Engineer: The target is a bacterial endoribonuclease: MEIVNPPGWAKPLGYNNGVKATGTFLAVAGQVGWDKDSKLVGDDFVKQFAQALQNVVDVVKAAGGKAENIVRLAIFIGSKDEYNASLKALGPEYRRIMGKHFPAMTCLQVAGFVEAGAKVEIEGFAVL

The starting minibinder is: MLNLEEKSREELEKIIRLQVKFIKDKSGGKQSFGPVPVGEEVLKAMKAGDPDAINFDNYDEEDLRNVILTILNILDSQGEEEEFLKVLKENQ

Analyst: All structures and effects here are computed, not measured, and come from comparing modelled interfaces.

Engineer: What do N66T and I74W do in the binder's third helix?

Analyst: Predicted affinity decreases. Originally, N66 touches target P92, and I74 nestles against target L13, G14 and F102. The candidate cannot be placed reliably, so its contacts explain nothing, and the starting sequence remains the working design.

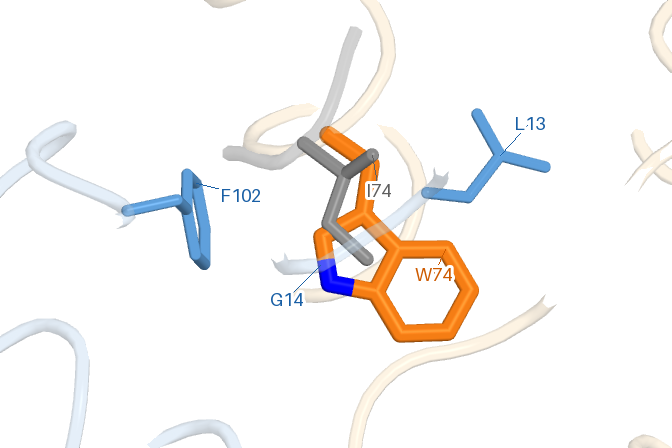
I74W beside target L13, G14 and F102, with the old side chain gray, the new one orange and target residues blue. Throughout, dashed lines are the polar contacts of just the one model drawn; the text goes by what most predictions agree on, which may be fewer bonds.

Engineer: How about S32Q in the strand and E40M in the second helix?

Analyst: The calculation favors them, making this the working design. Q32 keeps the backbone hydrogen bonds to target K11 and L13 but loses serine's bond to Y15. M40 trades a hydrogen bond with target N84 for packing against both N84 and L87. Methionine may suit that leucine better than a charge does, though either mutation could be responsible.

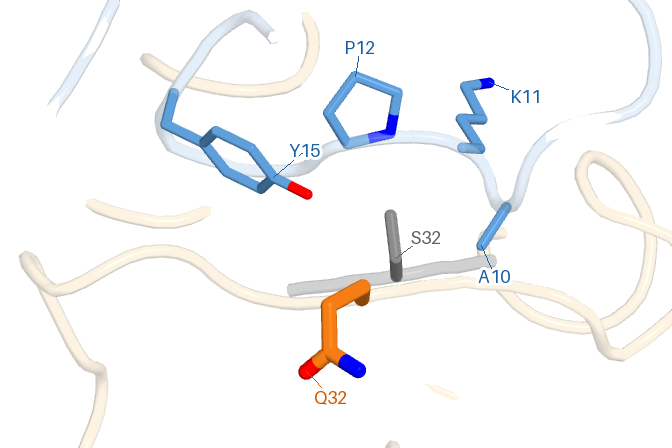
S32Q with target A10, K11, P12 and Y15.

Engineer: And Q31V alone, in the strand?

Analyst: Predicted affinity increases, and V31 is kept. Both side chains rest against target L13, but valine is nonpolar and prefers strands, which plausibly helps. Binder I23, P35 and Q78 also pick up contacts with target L13, I75 and K11, respectively.

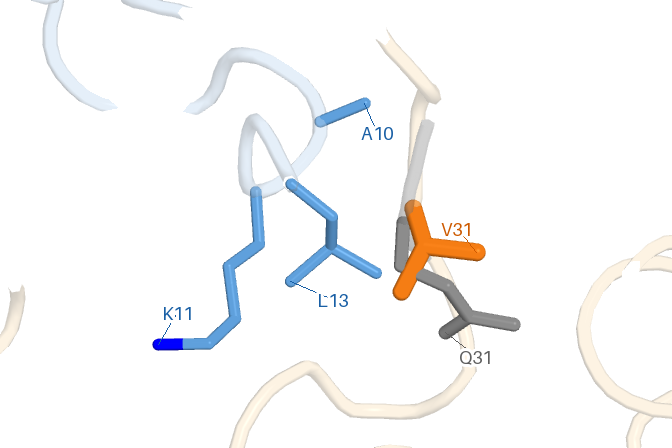
Q31V near target A10, K11 and L13.

Engineer: What about P37A in the loop after the strand, with K86E in the fourth helix?

Analyst: The predicted effect is positive, so both join the working design. P37 leans on target L87, whereas alanine only grazes L87 and G91. Position 86 has no lasting contact either way. The contacts don't explain this gain.

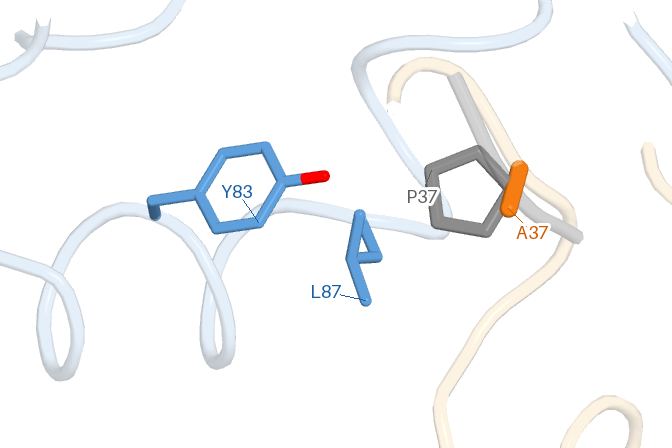
P37A beside target Y83 and L87.

Engineer: Suppose the third helix takes T70D and N73A.

Analyst: That candidate is more likely to bind, by the model, and becomes the working design. Position 70 stays against target G91 while its hydrogen bond to R95 becomes a salt bridge. A73 gives up asparagine's packing against target R95 and K100 and its bond to the G99 backbone. The charge pair may outweigh those losses, or helix-friendly alanine may itself help.

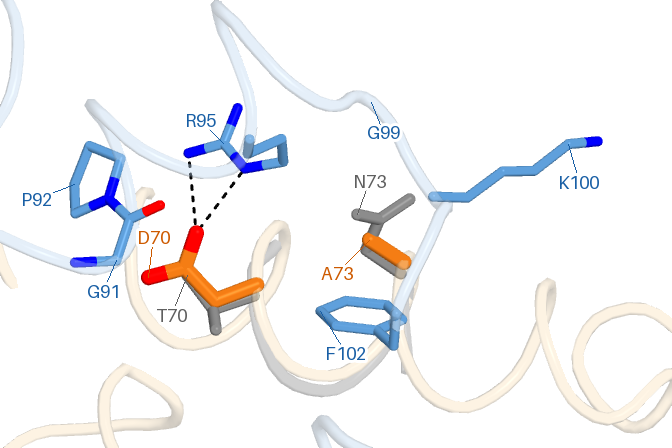
T70D and N73A among target G91, P92, R95, G99, K100 and F102.

Engineer: What happens with F33W in the strand and N66D?

Analyst: Predicted affinity is essentially unchanged, and neither is kept. Tryptophan meets target L13 as phenylalanine does. D66 still touches target P92 and turns a hydrogen bond to R95 into a salt bridge, perhaps adding little because binder D70 already pairs with that arginine.

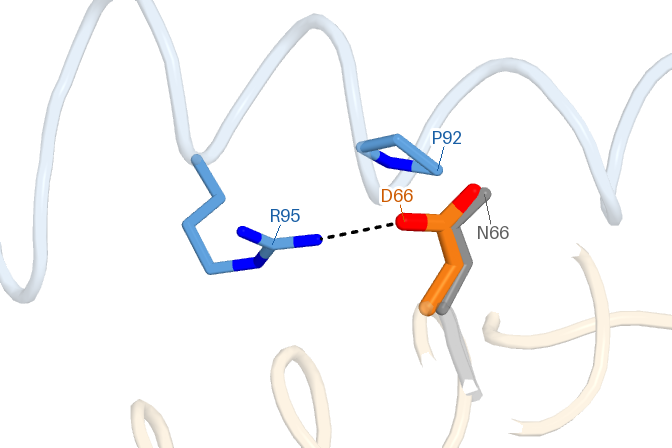
N66D next to target P92 and R95.

Engineer: And G34V, just past the strand, with D76P in the third helix?

Analyst: They are predicted to destabilize the complex greatly, so both are dropped. V34 loses glycine's backbone bonding to target L13, and P76 loses the salt bridge to target K100, although binder E81 picks one up. Valine may crowd the backbone pairing, and proline may distort the helix.

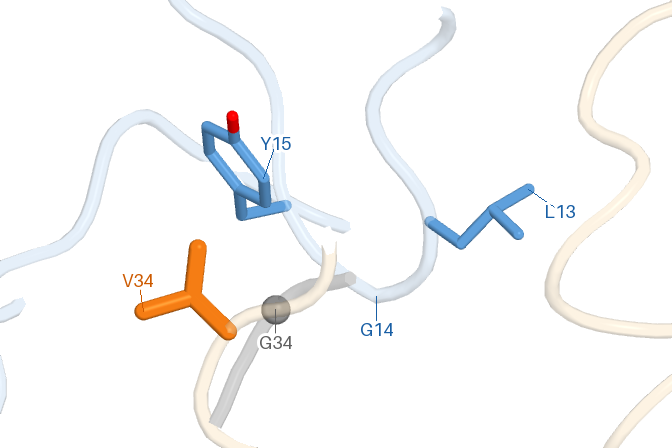
G34V alongside target L13, G14 and Y15.

Engineer: How do Q32I and D70L fare?

Analyst: The calculation disfavors the pair, and the working design stands. I32 preserves the backbone bonds and adds contact with target A10. L70 reaches target F102 but forfeits the R95 salt bridge, and binder N66 loses its bond to R95 too. The added nonpolar contact apparently cannot compensate.

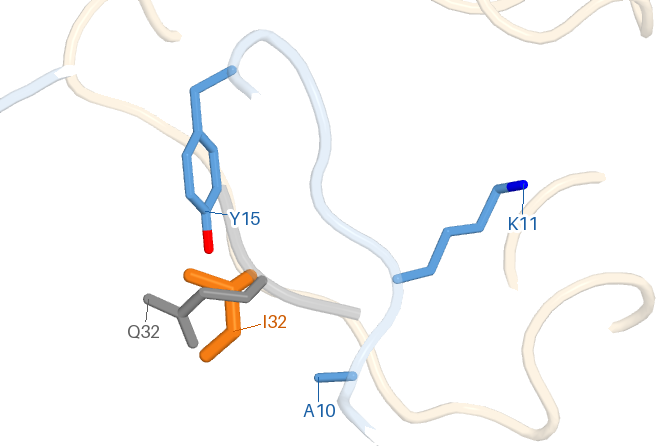
Q32I with target A10, K11 and Y15.

Engineer: What about M40A with D70P?

Analyst: The predicted effect is negative, so neither stays. A40 leaves target N84 and only brushes L87. P70 lies against target G91, P92 and R95, but has no charge for the salt bridge and no backbone NH for its helix, both plausible costs.

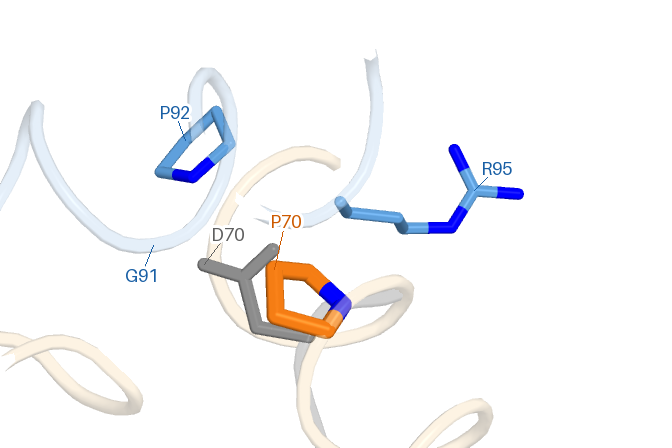
D70P facing target G91, P92 and R95.

Engineer: Take G39A in the loop and E80P in the fourth helix.

Analyst: Predicted affinity falls, and both are discarded. Alanine, like glycine, scarcely reaches target L87 and K88, while P80 abandons the salt bridge with target K11. That loss could explain it, as could helix strain or reduced loop flexibility.

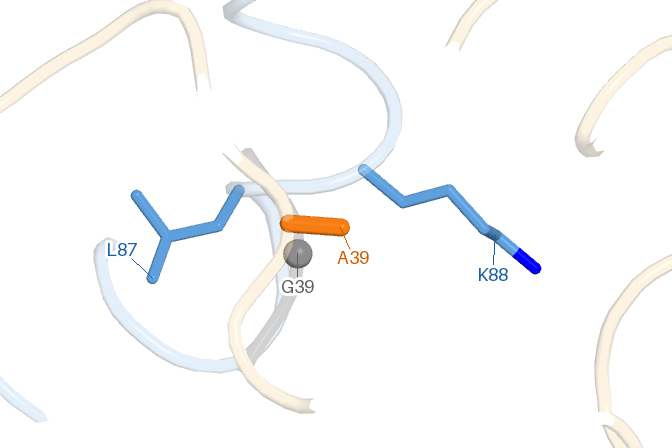
G39A near target L87 and K88.

Engineer: What do V31L and M40Y change?

Analyst: The calculation finds no real difference, so the working design holds. Leucine maintains the contact with target L13. Tyrosine makes no persistent contact, suggesting that methionine's hold on target N84 and L87 is dispensable.

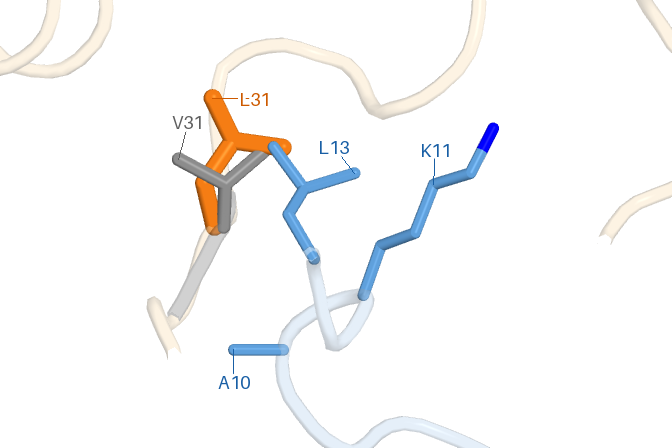
V31L beside target A10, K11 and L13.

Engineer: And K30M in the strand, with I74H?

Analyst: This candidate is less likely to bind, by the model, and is set aside. M30 retains its backbone pairing with target K11 but loses lysine's bond to the G8 backbone. H74 still touches target L13 and F102 and gains hydrogen bonds to the P12 and G14 backbone. Those may not repay burying a polar ring.

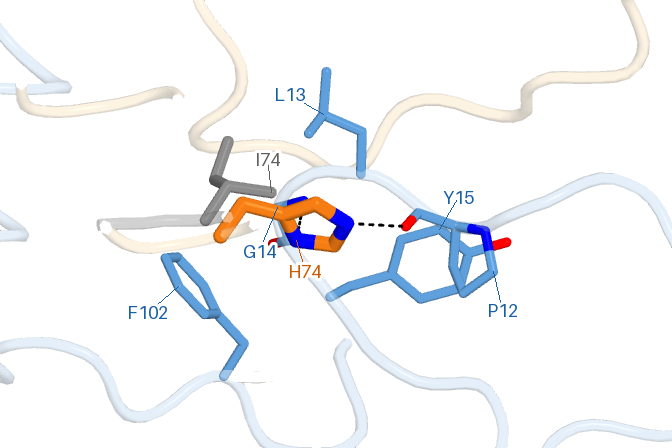
I74H among target P12, L13, G14, Y15 and F102.

Engineer: How about G39W with N66V?

Analyst: The pair is predicted to destabilize the complex and isn't kept. W39 gains contact with target K88, but binder M40 slips off target N84. V66 still meets target P92 yet cannot hydrogen-bond to R95. Either a disturbed loop or that missing bond could matter.

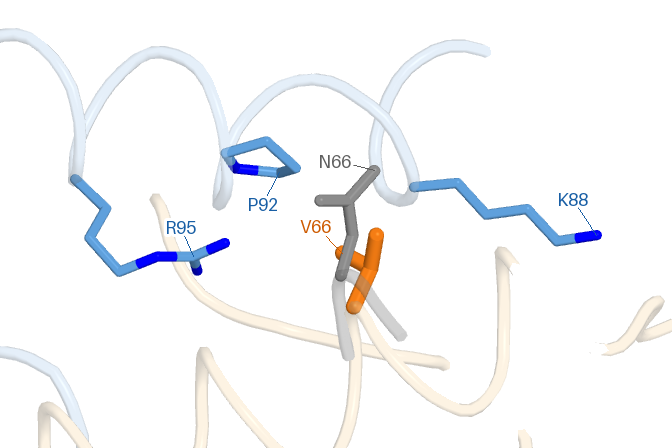
N66V with target K88, P92 and R95.

Engineer: What if D76E comes with E80Q?

Analyst: The predicted effect is neutral, leaving the working design as it is. E76 preserves the salt bridge to target K100, and Q80 replaces the one to target K11 with a hydrogen bond. An uncharged polar partner seems enough there.

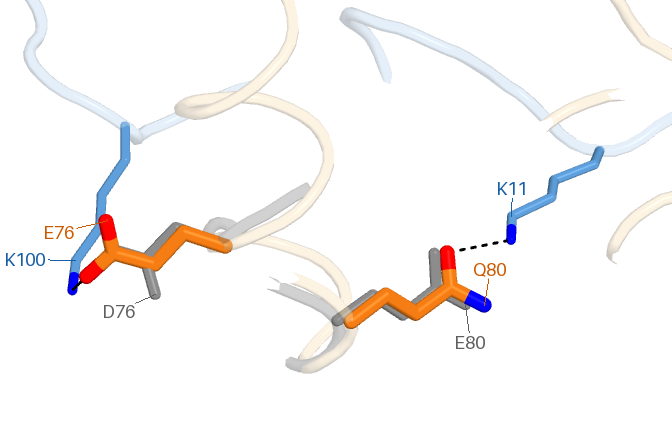
D76E and E80Q with target K11 and K100.

Engineer: And P35N by itself, in the loop?

Analyst: Predicted affinity decreases, so proline stays. Asparagine keeps the contacts with target M105 and C107 and the backbone bond to Y83, even adding a side-chain bond to Y83. However, binder V36 loses target F49 and M105. Proline's rigid ring probably positions its neighbor against that hydrophobic surface.

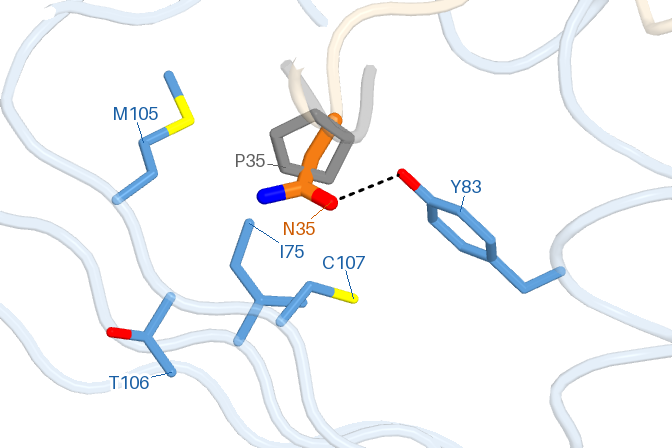
P35N amid target I75, Y83, M105, T106 and C107.

Engineer: What about reverting with Q32S while adding M40F?

Analyst: Predicted affinity holds about level, and neither is adopted. Serine regains its hydrogen bond to target Y15, with the backbone pairing intact, while F40 only skims target L87. Both positions may be tolerant, or the effects may cancel.

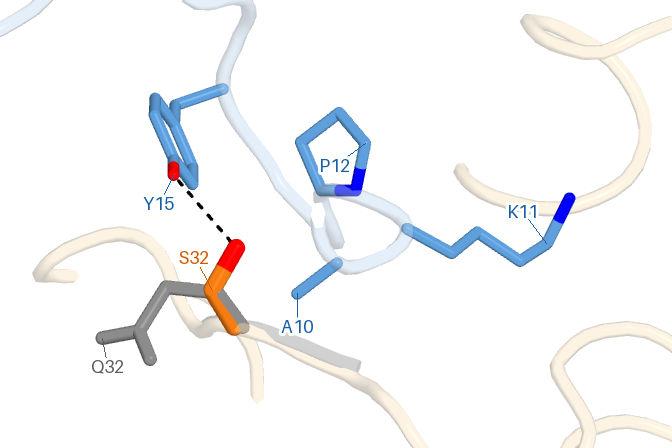
Q32S near target A10, K11, P12 and Y15.

Engineer: How does G39Q with I74F come out?

Analyst: It is strongly disfavored by the calculation and is dropped. Q39 contacts target K88, and binder M40 again loses target N84. F74 touches the same target residues as isoleucine, L13, G14 and F102, so the contacts hardly explain so large a decline. The ring may fit poorly, or the loop may need glycine.

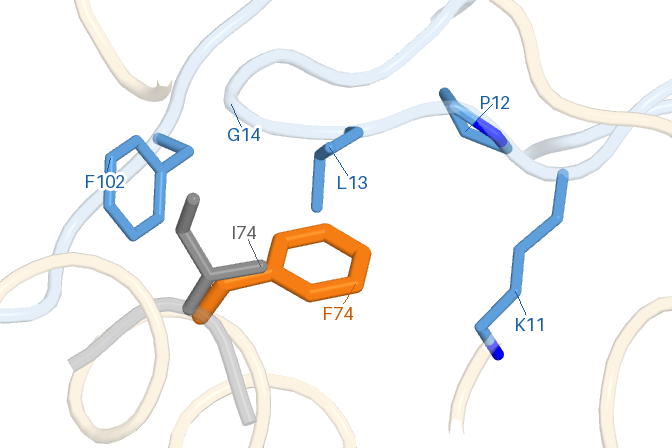
I74F beside target K11, P12, L13, G14 and F102.

Engineer: And V31L with L69I in the third helix?

Analyst: The predicted effect is negative, so both are left out. L31 still meets target L13 and I69 still meets target R95, but binder V36 shifts from target F49 and M105 toward L90. Since V31L appears in a neutral candidate too, suspicion falls on isoleucine, whose branching suits helices less well.

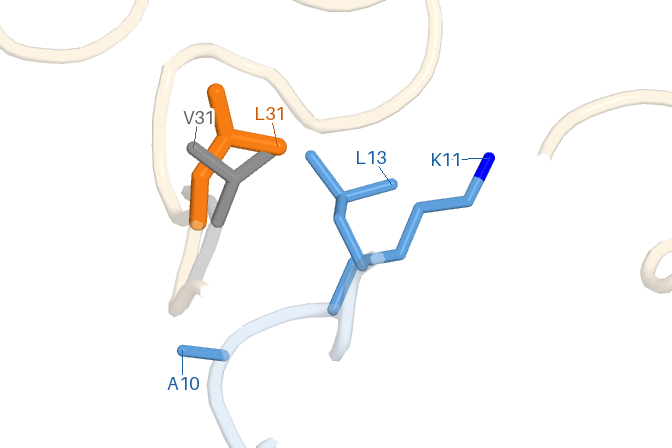
V31L with target A10, K11 and L13.

Engineer: Which design is best overall?

Analyst: The one carrying Q31V, S32Q, P37A, E40M, T70D, N73A and K86E. It is far more likely to bind than the start, by the model, and its interface is confidently predicted: MLNLEEKSREELEKIIRLQVKFIKDKSGGKVQFGPVAVGMEVLKAMKAGDPDAINFDNYDEEDLRNVILDILAILDSQGEEEEFLEVLKENQ

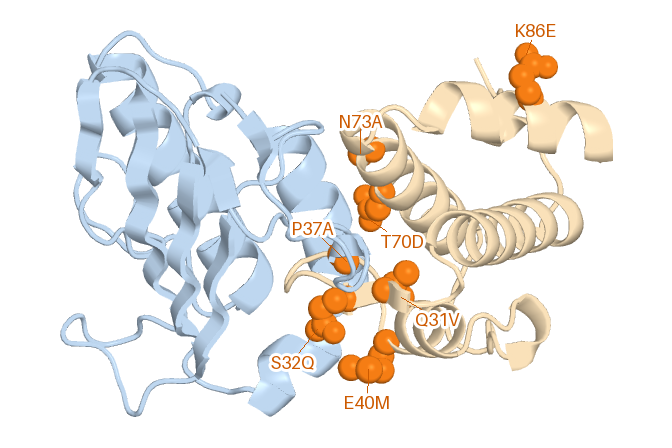
The final complex, with the target pale blue, the binder pale orange and side chains that differ from the start as orange spheres.

Engineer: What does this target want from a binder?

Analyst: The predictions favor backbone pairing between binder positions 30, 32 and 34 and target K11 and L13, with nonpolar side chains at 31 and 33 against L13. They favor glycine at 34, proline at 35, V36 against target F49, Y94 and M105, and isoleucine at 74 beside target L13 and F102.

Around that core, they favor acidic binder residues at 63, 70 and 76, facing target K88, R95 and K100, and polar ones at 66 and 80 for target R95 and K11. The side chains at 32 and 40 look more flexible in choice.

The calculation disfavors asparagine at 35. It also disfavors candidates with aromatic rings at 74, replacements for G39, or prolines at helical positions 70, 76 and 80, though those mutations always come paired with another, so their individual costs remain uncertain.